The target was the flagellar protein FliT from Candidatus Manganitrophaceae bacterium, and the binder was an antibody Fv with heavy (HC) and light (LC) variable domains, each numbered sequentially.

Target sequence: MSELTIYKTICCLSEDLLLFAKTGAWDEMITTEEKRRALIEQVKMLSENGRLTEKESGQKVDLIQRILSADTETKTWVEQRMILLQNGFKTERRLLKTYGSHALS

Starting binder sequence: VH: EVQLVESGGGVVQPGGSLRLSCVASGFDFDMSNMNWVRQAPGKGLEWVAFVRAYNNIKYYAESVRGRFTISRDDSKNTVFLQMDSLRPEDTAIYYCAKLDYARKGYRFHVGLEHWGQGTLVTVSS VL: QSALTQPASVSGSPGQSITISCTGTSSDIGRYDLVSWYRQHPGEAPKAIIFDVSYRPSGISNRFSGSKFGNTASLTISGLQAEDEADYYCAALGPKTQWLFGGGTKVTVL

Predicted starting complex, target first:
């Protein structure tokens, strides 16, 4: 799987996570985040030493910006659920562990 | 420019089958979630089916569950609707629609911004 | 039966403001701020005019505005013009990206 294809997939998953957060599809969020983490690890292990064309590098930058924008908004939705997650919802507690650590950064 | 072009509509007898196609261009189809929405003559809009990018998860309106199958071919930028066991009440214009994210700053907003022009399906004896 | 309730028709004179209501339940409109509005002229495909209750996509006139209170969303068209004569549909997006549509409202410009 090419580096750019991995970033496209991560972007897809990231925007779906945001939609799931907005619609309260928390179980879908959990499984989607597991897939996204695996792909993030995979792409970090790849060499990035300039094998992409200028066009492909621009596409990668655009994809990364979309990923970060989606992740930022997803954090706000998950943080708003933190009060409700303290009421013992198992699914939301897994999401809090995932996104709560980003808030401490 | 985003374009969605539906085809495959026609006249068919009750109980028959028909396969609709929607060819997409102007965006990364393999990253896009796709919908079918129909409109019976003189009636309103009715959501029919959804297919997710990357994992190919599918959802259907109850009125078509078990009879219609949505699918996608990312190599051809095409989404399909296989319609089996057709009934007269399935008579409608069928639209292909892309789930869109609109951005203002870092906020995403969600809707069906891009629609095809539709293809007519008529189910009659 | 449509999942969301809209008036069948609304009319107004040029330059006036009109409001179209869209009523759902606490499980859809009352639960999420994911209401969209679509305009459809005769013989044409629908065109999105509002996302997320009140957001106007690029190219949509600021004469269109949206709001929500409780289980009811509203679309307001100010400065009514002849081209606003069309059918208008509200929709709510559910957790599995299923769309619930209203029955539609015919807007007549007098």

All structures and binding effects reported here were computed, and only experiments could confirm them.

With HC D28I and LC P95Y in place, the candidate was predicted to underperform the baseline, here the starting design, by a wide margin. The baseline was kept. HC Asp28, in CDR-H1, had made only marginal contact with target Lys8, and LC Pro95, in CDR-L3, had no lasting contact with the target. Neither Ile28 nor Tyr95 could be placed reliably in the new model. One possible factor is that isoleucine removed a negative charge near the positive Lys8, but the two mutations were not separated.

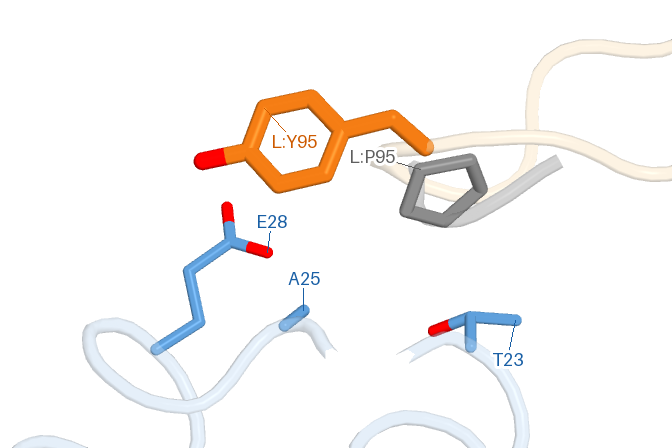
Close-up of LC P95Y, with the old side chain in gray, the new one in orange and target residues Thr23, Ala25 and Glu28 in blue. Each close-up shows one of several predicted models, with close polar atoms joined by dashes; the text follows the consensus of the predictions, so the two can differ.

With HC Y101K, the candidate may well have bound the target just as before, according to the prediction, and the baseline was retained. Tyr101, in CDR-H3, had packed against target Glu15, whereas Lys101 kept no lasting contact there despite its opposite charge. Nearby, HC Tyr54 lost its packing on target Cys12 and Asp16 and its hydrogen bond to Asp16. These losses alone would suggest weaker binding, so the contacts do not explain the level result.

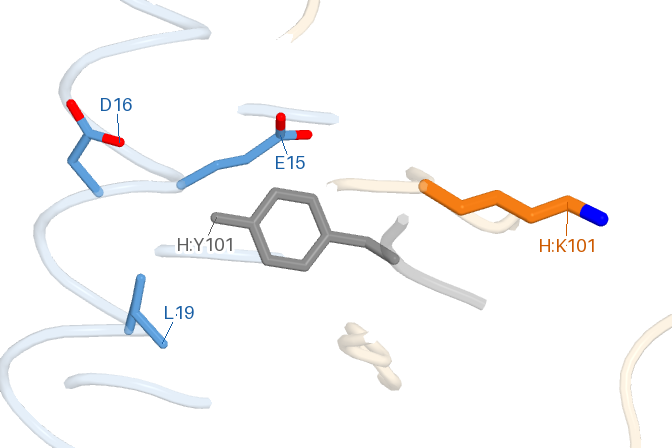
Close-up of HC Y101K with target residues Glu15, Asp16 and Leu19.

For HC D28P and HC D30N, the model expected binding to fall sharply, and the baseline stayed in place. Both aspartates belong to CDR-H1, and both had lain at the edge of contact with target Lys8. Neither Pro28 nor Asn30 took up a dependable position in the model. Both replacements are uncharged, so the loss of two negative charges near a lysine may have contributed. The individual effects cannot be told apart.

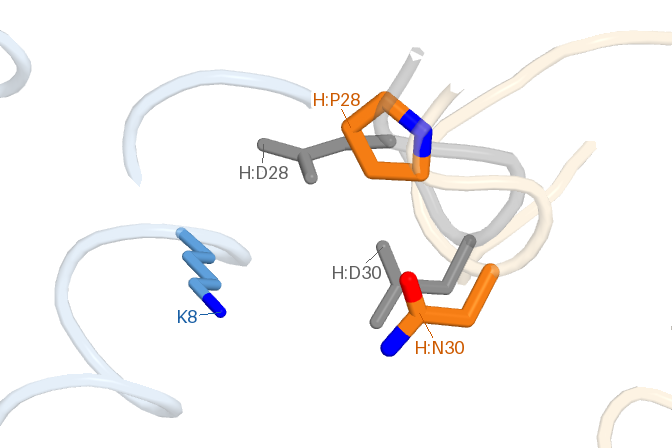
Close-up of HC D30N and HC D28P with target residue Lys8.

For HC D28P and HC M31L, predicted binding deteriorated relative to the baseline, which was not replaced. Asp28 had touched target Lys8 only lightly. Met31, also in CDR-H1, had been far more engaged, packing on Lys8, Cys11, Cys12 and Leu63 of the target. Neither new residue was placed with confidence. Leucine is also nonpolar, so polarity alone does not account for the decline, and without a reliable model the contacts offer no firmer explanation.

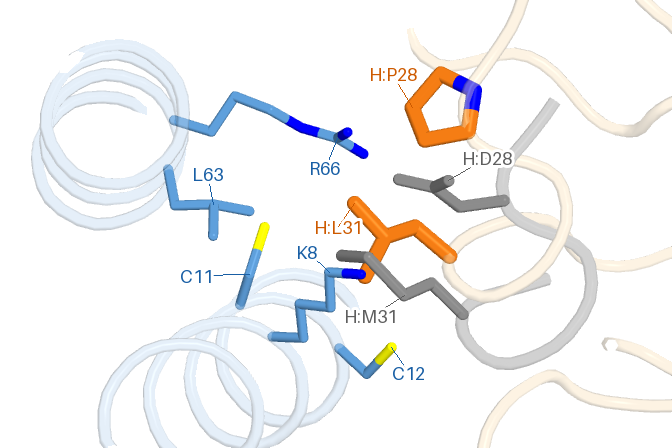
Close-up of HC M31L and HC D28P with target residues Lys8, Cys11, Cys12, Leu63 and Arg66.

With HC F108Y and LC Y32E in place, the candidate was predicted to outperform the baseline, and it became the new baseline. HC Phe108, in CDR-H3, had packed on target Glu15 and Leu18, with a backbone hydrogen bond to Lys22. Tyr108 kept all of these and added packing on Ser69 and Ala70, a backbone hydrogen bond to Glu73 and a side-chain hydrogen bond to the backbone of Arg66. LC Tyr32, in CDR-L1, had packed on target Thr23 and hydrogen-bonded to its backbone; Glu32 kept only the packing. The hydroxyl of Tyr108 plausibly helped by adding a polar contact to an aromatic ring, although the share of each mutation is unknown.

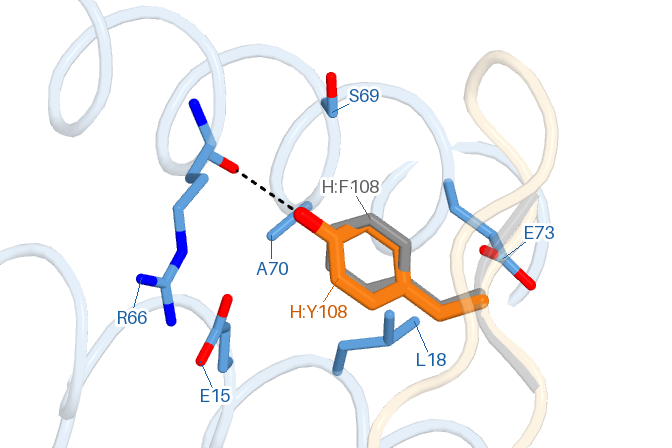
Close-up of HC F108Y with target residues Glu15, Leu18, Arg66, Ser69, Ala70 and Glu73.

With LC R31K and LC L34Y, the candidate may well have bound the target less avidly, by the model's estimate, and was not carried forward. Both positions are in CDR-L1. Arg31 had lain near target Arg81, a like charge, and Lys31 made only slight contact with it. Leu34 had packed on target Lys22 and Thr23; Tyr34 kept both and also reached Leu19. HC Tyr108 gained a hydrogen bond to Glu15. The contacts therefore grew while predicted binding weakened, and they do not explain the result.

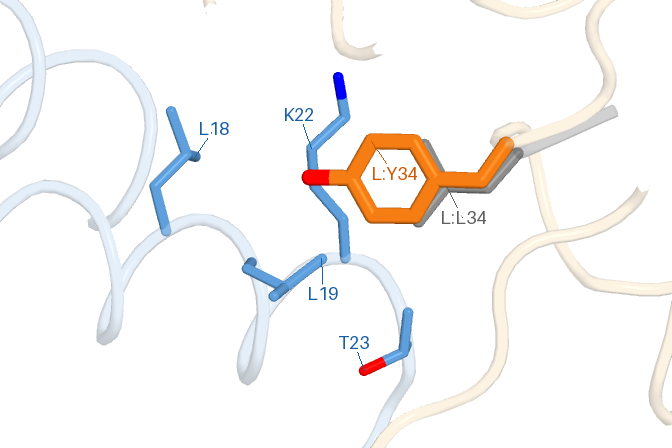
Close-up of LC L34Y with target residues Leu18, Leu19, Lys22 and Thr23.

For HC Y108R and LC L34R, the model expected binding to fall steeply, so the baseline was unchanged. Arg108 lost Tyr108's packing on target Glu15 and Ser69, but kept its packing on Leu18 and Ala70 and its hydrogen bonds to Lys22, Glu73 and the Arg66 backbone. LC Arg34 still packed on Lys22 and Thr23 and gained a hydrogen bond to the Lys22 backbone, but it lay close to the like-charged Arg81. Elsewhere, HC Arg107 packed on Glu73, LC Thr97 packed on Leu19, and LC Glu32 exchanged its Thr23 packing for a salt bridge with Arg81. Two additional positive charges in a region containing Lys22, Arg66 and Arg81 were probably unfavorable.

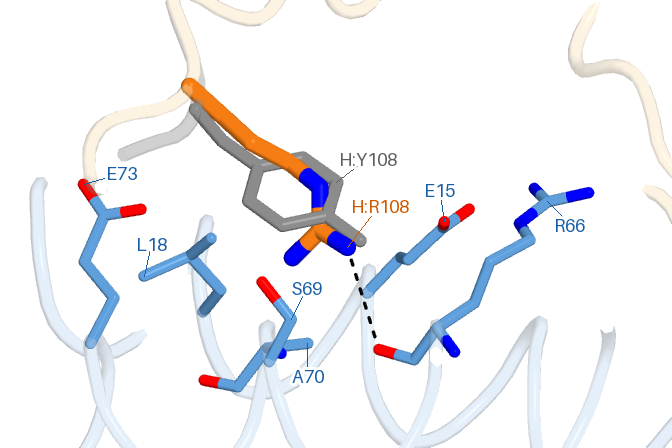
Close-up of HC Y108R with target residues Glu15, Leu18, Arg66, Ser69, Ala70 and Glu73.

For HC Y108V, predicted binding improved relative to the baseline, and this candidate took its place. Val108 gave up Tyr108's packing on target Glu15 and Ala70, its backbone hydrogen bond to Glu73 and its side-chain bond to the Arg66 backbone. It kept Leu18, Ser69 and the backbone hydrogen bond to Lys22, and it packed on Glu73. Around it, HC Tyr101 gained a hydrogen bond to the Glu15 backbone, HC Arg103 gained one to the Arg66 backbone, and HC Arg107 packed on Glu73. HC Asp30 lost a salt bridge with Lys8, and HC Tyr54 lost its packing on Cys12. A small, nonpolar side chain probably suits Leu18 while neighboring residues supply the polar contacts.

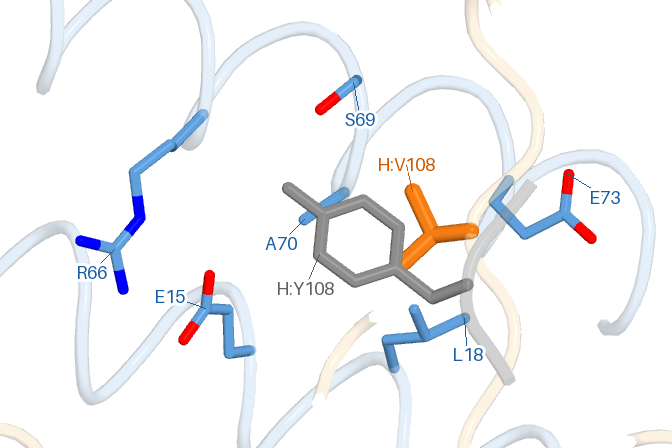
Close-up of HC Y108V with target residues Glu15, Leu18, Arg66, Ser69, Ala70 and Glu73.

With HC D30W and HC R103M in place, the candidate was predicted to underperform the baseline, which was retained. Asp30 had made only slight contact with target Lys8 and Cys12, while Trp30 packed on Thr5, Lys8 and Thr9. Arg103, in CDR-H3, had formed a salt bridge with Glu15, hydrogen bonds to Ser69 and the Arg66 backbone, and packing on Arg66 despite the like charge. Met103 kept only packing, on Arg66 and Ser69. HC Val108 gained a backbone hydrogen bond to Glu73 but lost its packing there, HC Val110 came away from Lys22, and LC Leu93 came away from Thr23. Methionine cannot pair with the charge on Glu15, which may account for part of the decline.

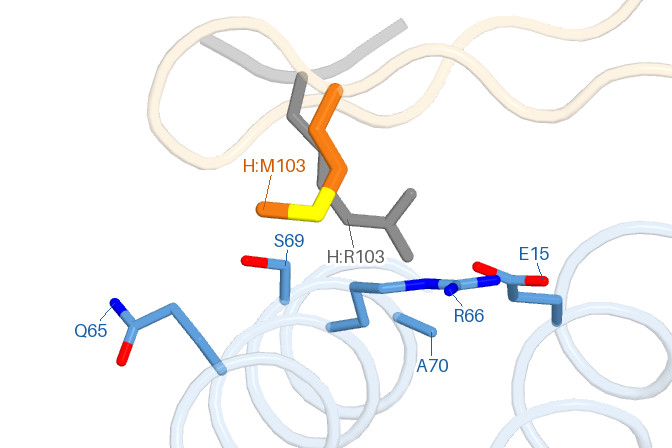
Close-up of HC R103M with target residues Glu15, Gln65, Arg66, Ser69 and Ala70.

With LC D33N and LC L34I, the candidate may well have bound the target more avidly, on the model's estimate, and it became the baseline. Both residues are in CDR-L1. Asp33 had only grazed target Trp77, whereas Asn33 packed on it. Ile34 kept Leu34's packing on Lys22 and Thr23. LC Arg31 lost a hydrogen bond to the Thr23 backbone. An uncharged side chain may be better suited than aspartate to the aromatic face of Trp77, but the gain belongs to the pair.

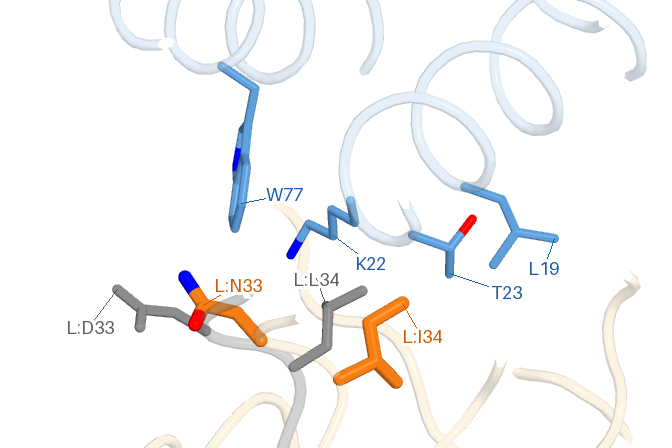
Close-up of LC L34I and LC D33N with target residues Leu19, Lys22, Thr23 and Trp77.

For HC H109R, the model expected binding to hold, and the baseline was kept. His109, in CDR-H3, had made only slight contact with target Lys22, and Arg109 did no more. HC Val110 lost its packing on Lys22. The small change at position 109 is consistent with a level prediction.

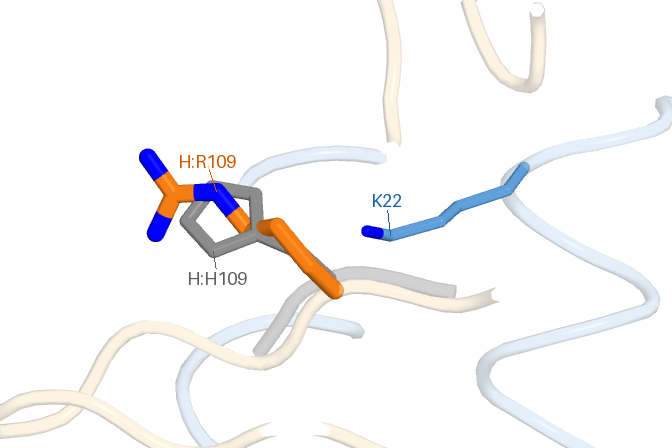
Close-up of HC H109R with target residue Lys22.

For HC Y54R and HC R103H, predicted binding deteriorated relative to the baseline, which remained in use. Tyr54, in CDR-H2, had packed on target Thr9 and Leu13. Arg54 packed on Lys8, Thr9 and Cys12 and hydrogen-bonded to Thr9. His103 replaced Arg103's salt bridge with a hydrogen bond to Glu15 and packed on Glu15 and Arg66, but lost the hydrogen bonds to Ser69 and the Arg66 backbone. HC Gly105 and HC Val108 gained backbone hydrogen bonds to Ser69 and Glu73, respectively. HC Tyr101 lost its bond to the Glu15 backbone, Val108 its packing on Glu73, and HC Val110 its packing on Lys22. The loss of a full positive charge opposite Glu15 is a likely contributor, though Y54R may also have mattered.

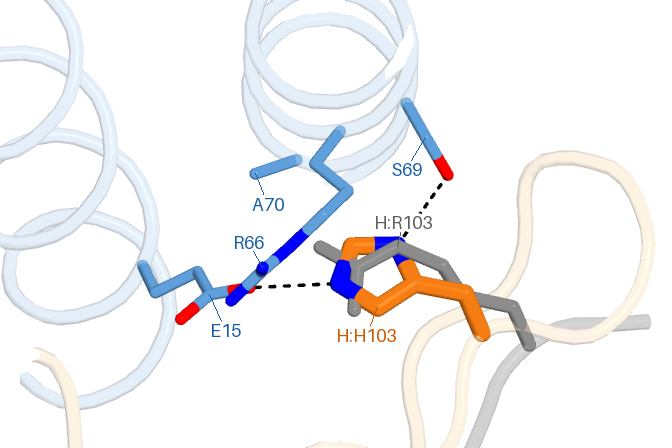
Close-up of HC R103H with target residues Glu15, Arg66, Ser69 and Ala70.

With HC R107K and HC V110F in place, the candidate was predicted to underperform the baseline, and it was set aside. Both positions are in CDR-H3. Arg107 had packed on target Glu73 and formed a salt bridge with it; Lys107 made only light contact with Ser69 and Glu73. Val110 had packed on Lys22, and Phe110 extended this to Leu18 and Leu19. HC Asp28 gained a salt bridge with Lys8, while HC Tyr106 and HC Val108 gained backbone hydrogen bonds to Ser69 and Glu73. In exchange, HC Tyr101 and HC Arg103 lost their hydrogen bonds to the backbones of Glu15 and Arg66, and Val108 lost its packing on Ser69. The bulkier phenylalanine may have disturbed these neighbors.

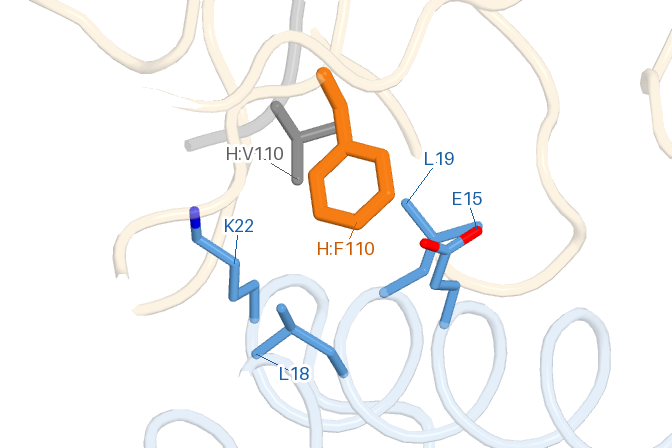
Close-up of HC V110F with target residues Glu15, Leu18, Leu19 and Lys22.

With HC R107K alone, the candidate may well have bound the target just as before, according to the model, and the baseline stood. Lys107 again made only light contact with target Glu73, in place of Arg107's packing and salt bridge. Lysine preserves the positive charge, which may be enough here. The result also suggests that V110F, alone or in combination with R107K, was behind the preceding decline.

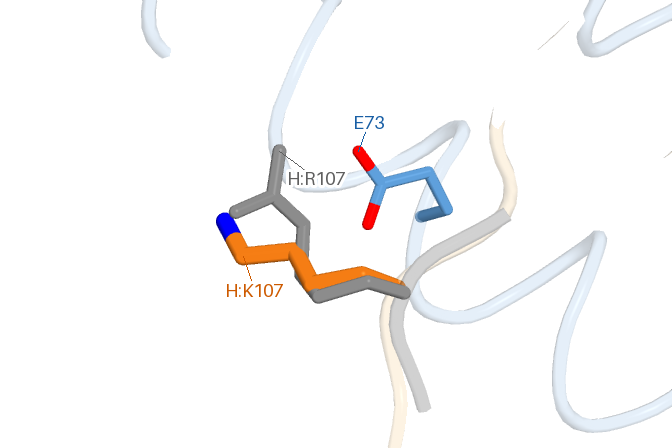
Close-up of HC R107K with target residue Glu73.

For HC E113D and LC T97R, the model expected binding to fall by a large amount, and the baseline was not replaced. HC Glu113, in CDR-H3, had no lasting contact with the target, and neither did Asp113. LC Thr97, in CDR-L3, had barely reached target Leu19; Arg97 packed on it and formed a salt bridge with Asp16. HC Tyr106 gained packing on Thr72, and HC Val108 gained a backbone hydrogen bond to Glu73. HC Arg52 lost its packing on Phe20, and HC Tyr101 and HC Arg103 lost their hydrogen bonds to the backbones of Glu15 and Arg66. Arg97 may have competed with Arg52 for Asp16, but the contacts do not fully explain so large a drop.

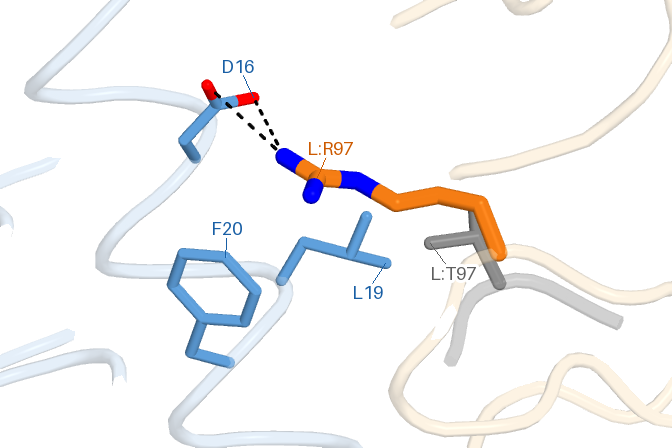
Close-up of LC T97R with target residues Asp16, Leu19 and Phe20.

The best design overall was the candidate that introduced LC D33N and LC L34I. It differed from the starting design by HC F108V, LC Y32E, LC D33N and LC L34I, and was predicted to bind far better.

Final binder sequence: VH: EVQLVESGGGVVQPGGSLRLSCVASGFDFDMSNMNWVRQAPGKGLEWVAFVRAYNNIKYYAESVRGRFTISRDDSKNTVFLQMDSLRPEDTAIYYCAKLDYARKGYRVHVGLEHWGQGTLVTVSS VL: QSALTQPASVSGSPGQSITISCTGTSSDIGRENIVSWYRQHPGEAPKAIIFDVSYRPSGISNRFSGSKFGNTASLTISGLQAEDEADYYCAALGPKTQWLFGGGTKVTVL

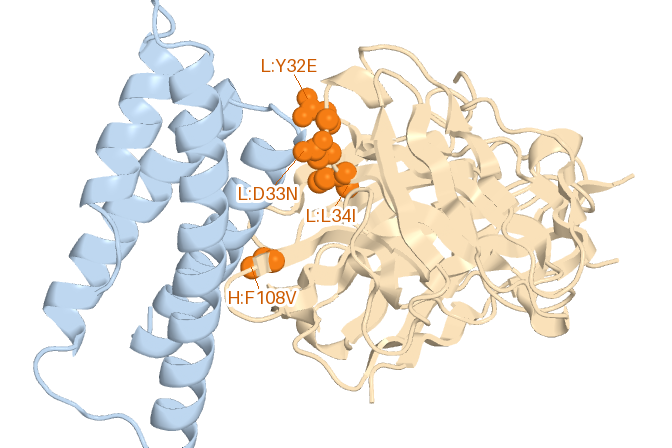
The whole final complex, with the target in pale blue, the binder in pale orange and the side chains that differ from the start as orange spheres.

The predictions favor a binder that matches this target's charges around a small nonpolar center. At HC position 103, arginine is the preferred choice, facing Glu15 and Ser69; both replacements accompanied declines, although each came with a second mutation. HC Arg52 pairs with Asp16 and LC Asp52 with Lys22, though neither was varied. At HC position 107, facing Glu73, either arginine or lysine appears adequate.

At HC position 108, beside Leu18, valine was favored over tyrosine in a direct comparison, and arginine accompanied a steep loss. Valine also seems preferable to phenylalanine at HC position 110. On the light chain, isoleucine or leucine at position 34 suits Lys22 and Thr23, while tyrosine and arginine there accompanied declines. Asparagine at position 33, against Trp77, came with a gain shared with L34I. The value of Glu32 remains unresolved.

In CDR-H1, the safer course is to keep Asp28, Asp30 and Met31, since every candidate altering them was predicted to be worse, though always through paired mutations. Extra positive charge near Lys22, Arg66 and Arg81 is best avoided, as is arginine at LC position 97. Added contacts alone are a poor guide: several candidates gained them and were still predicted to bind less well.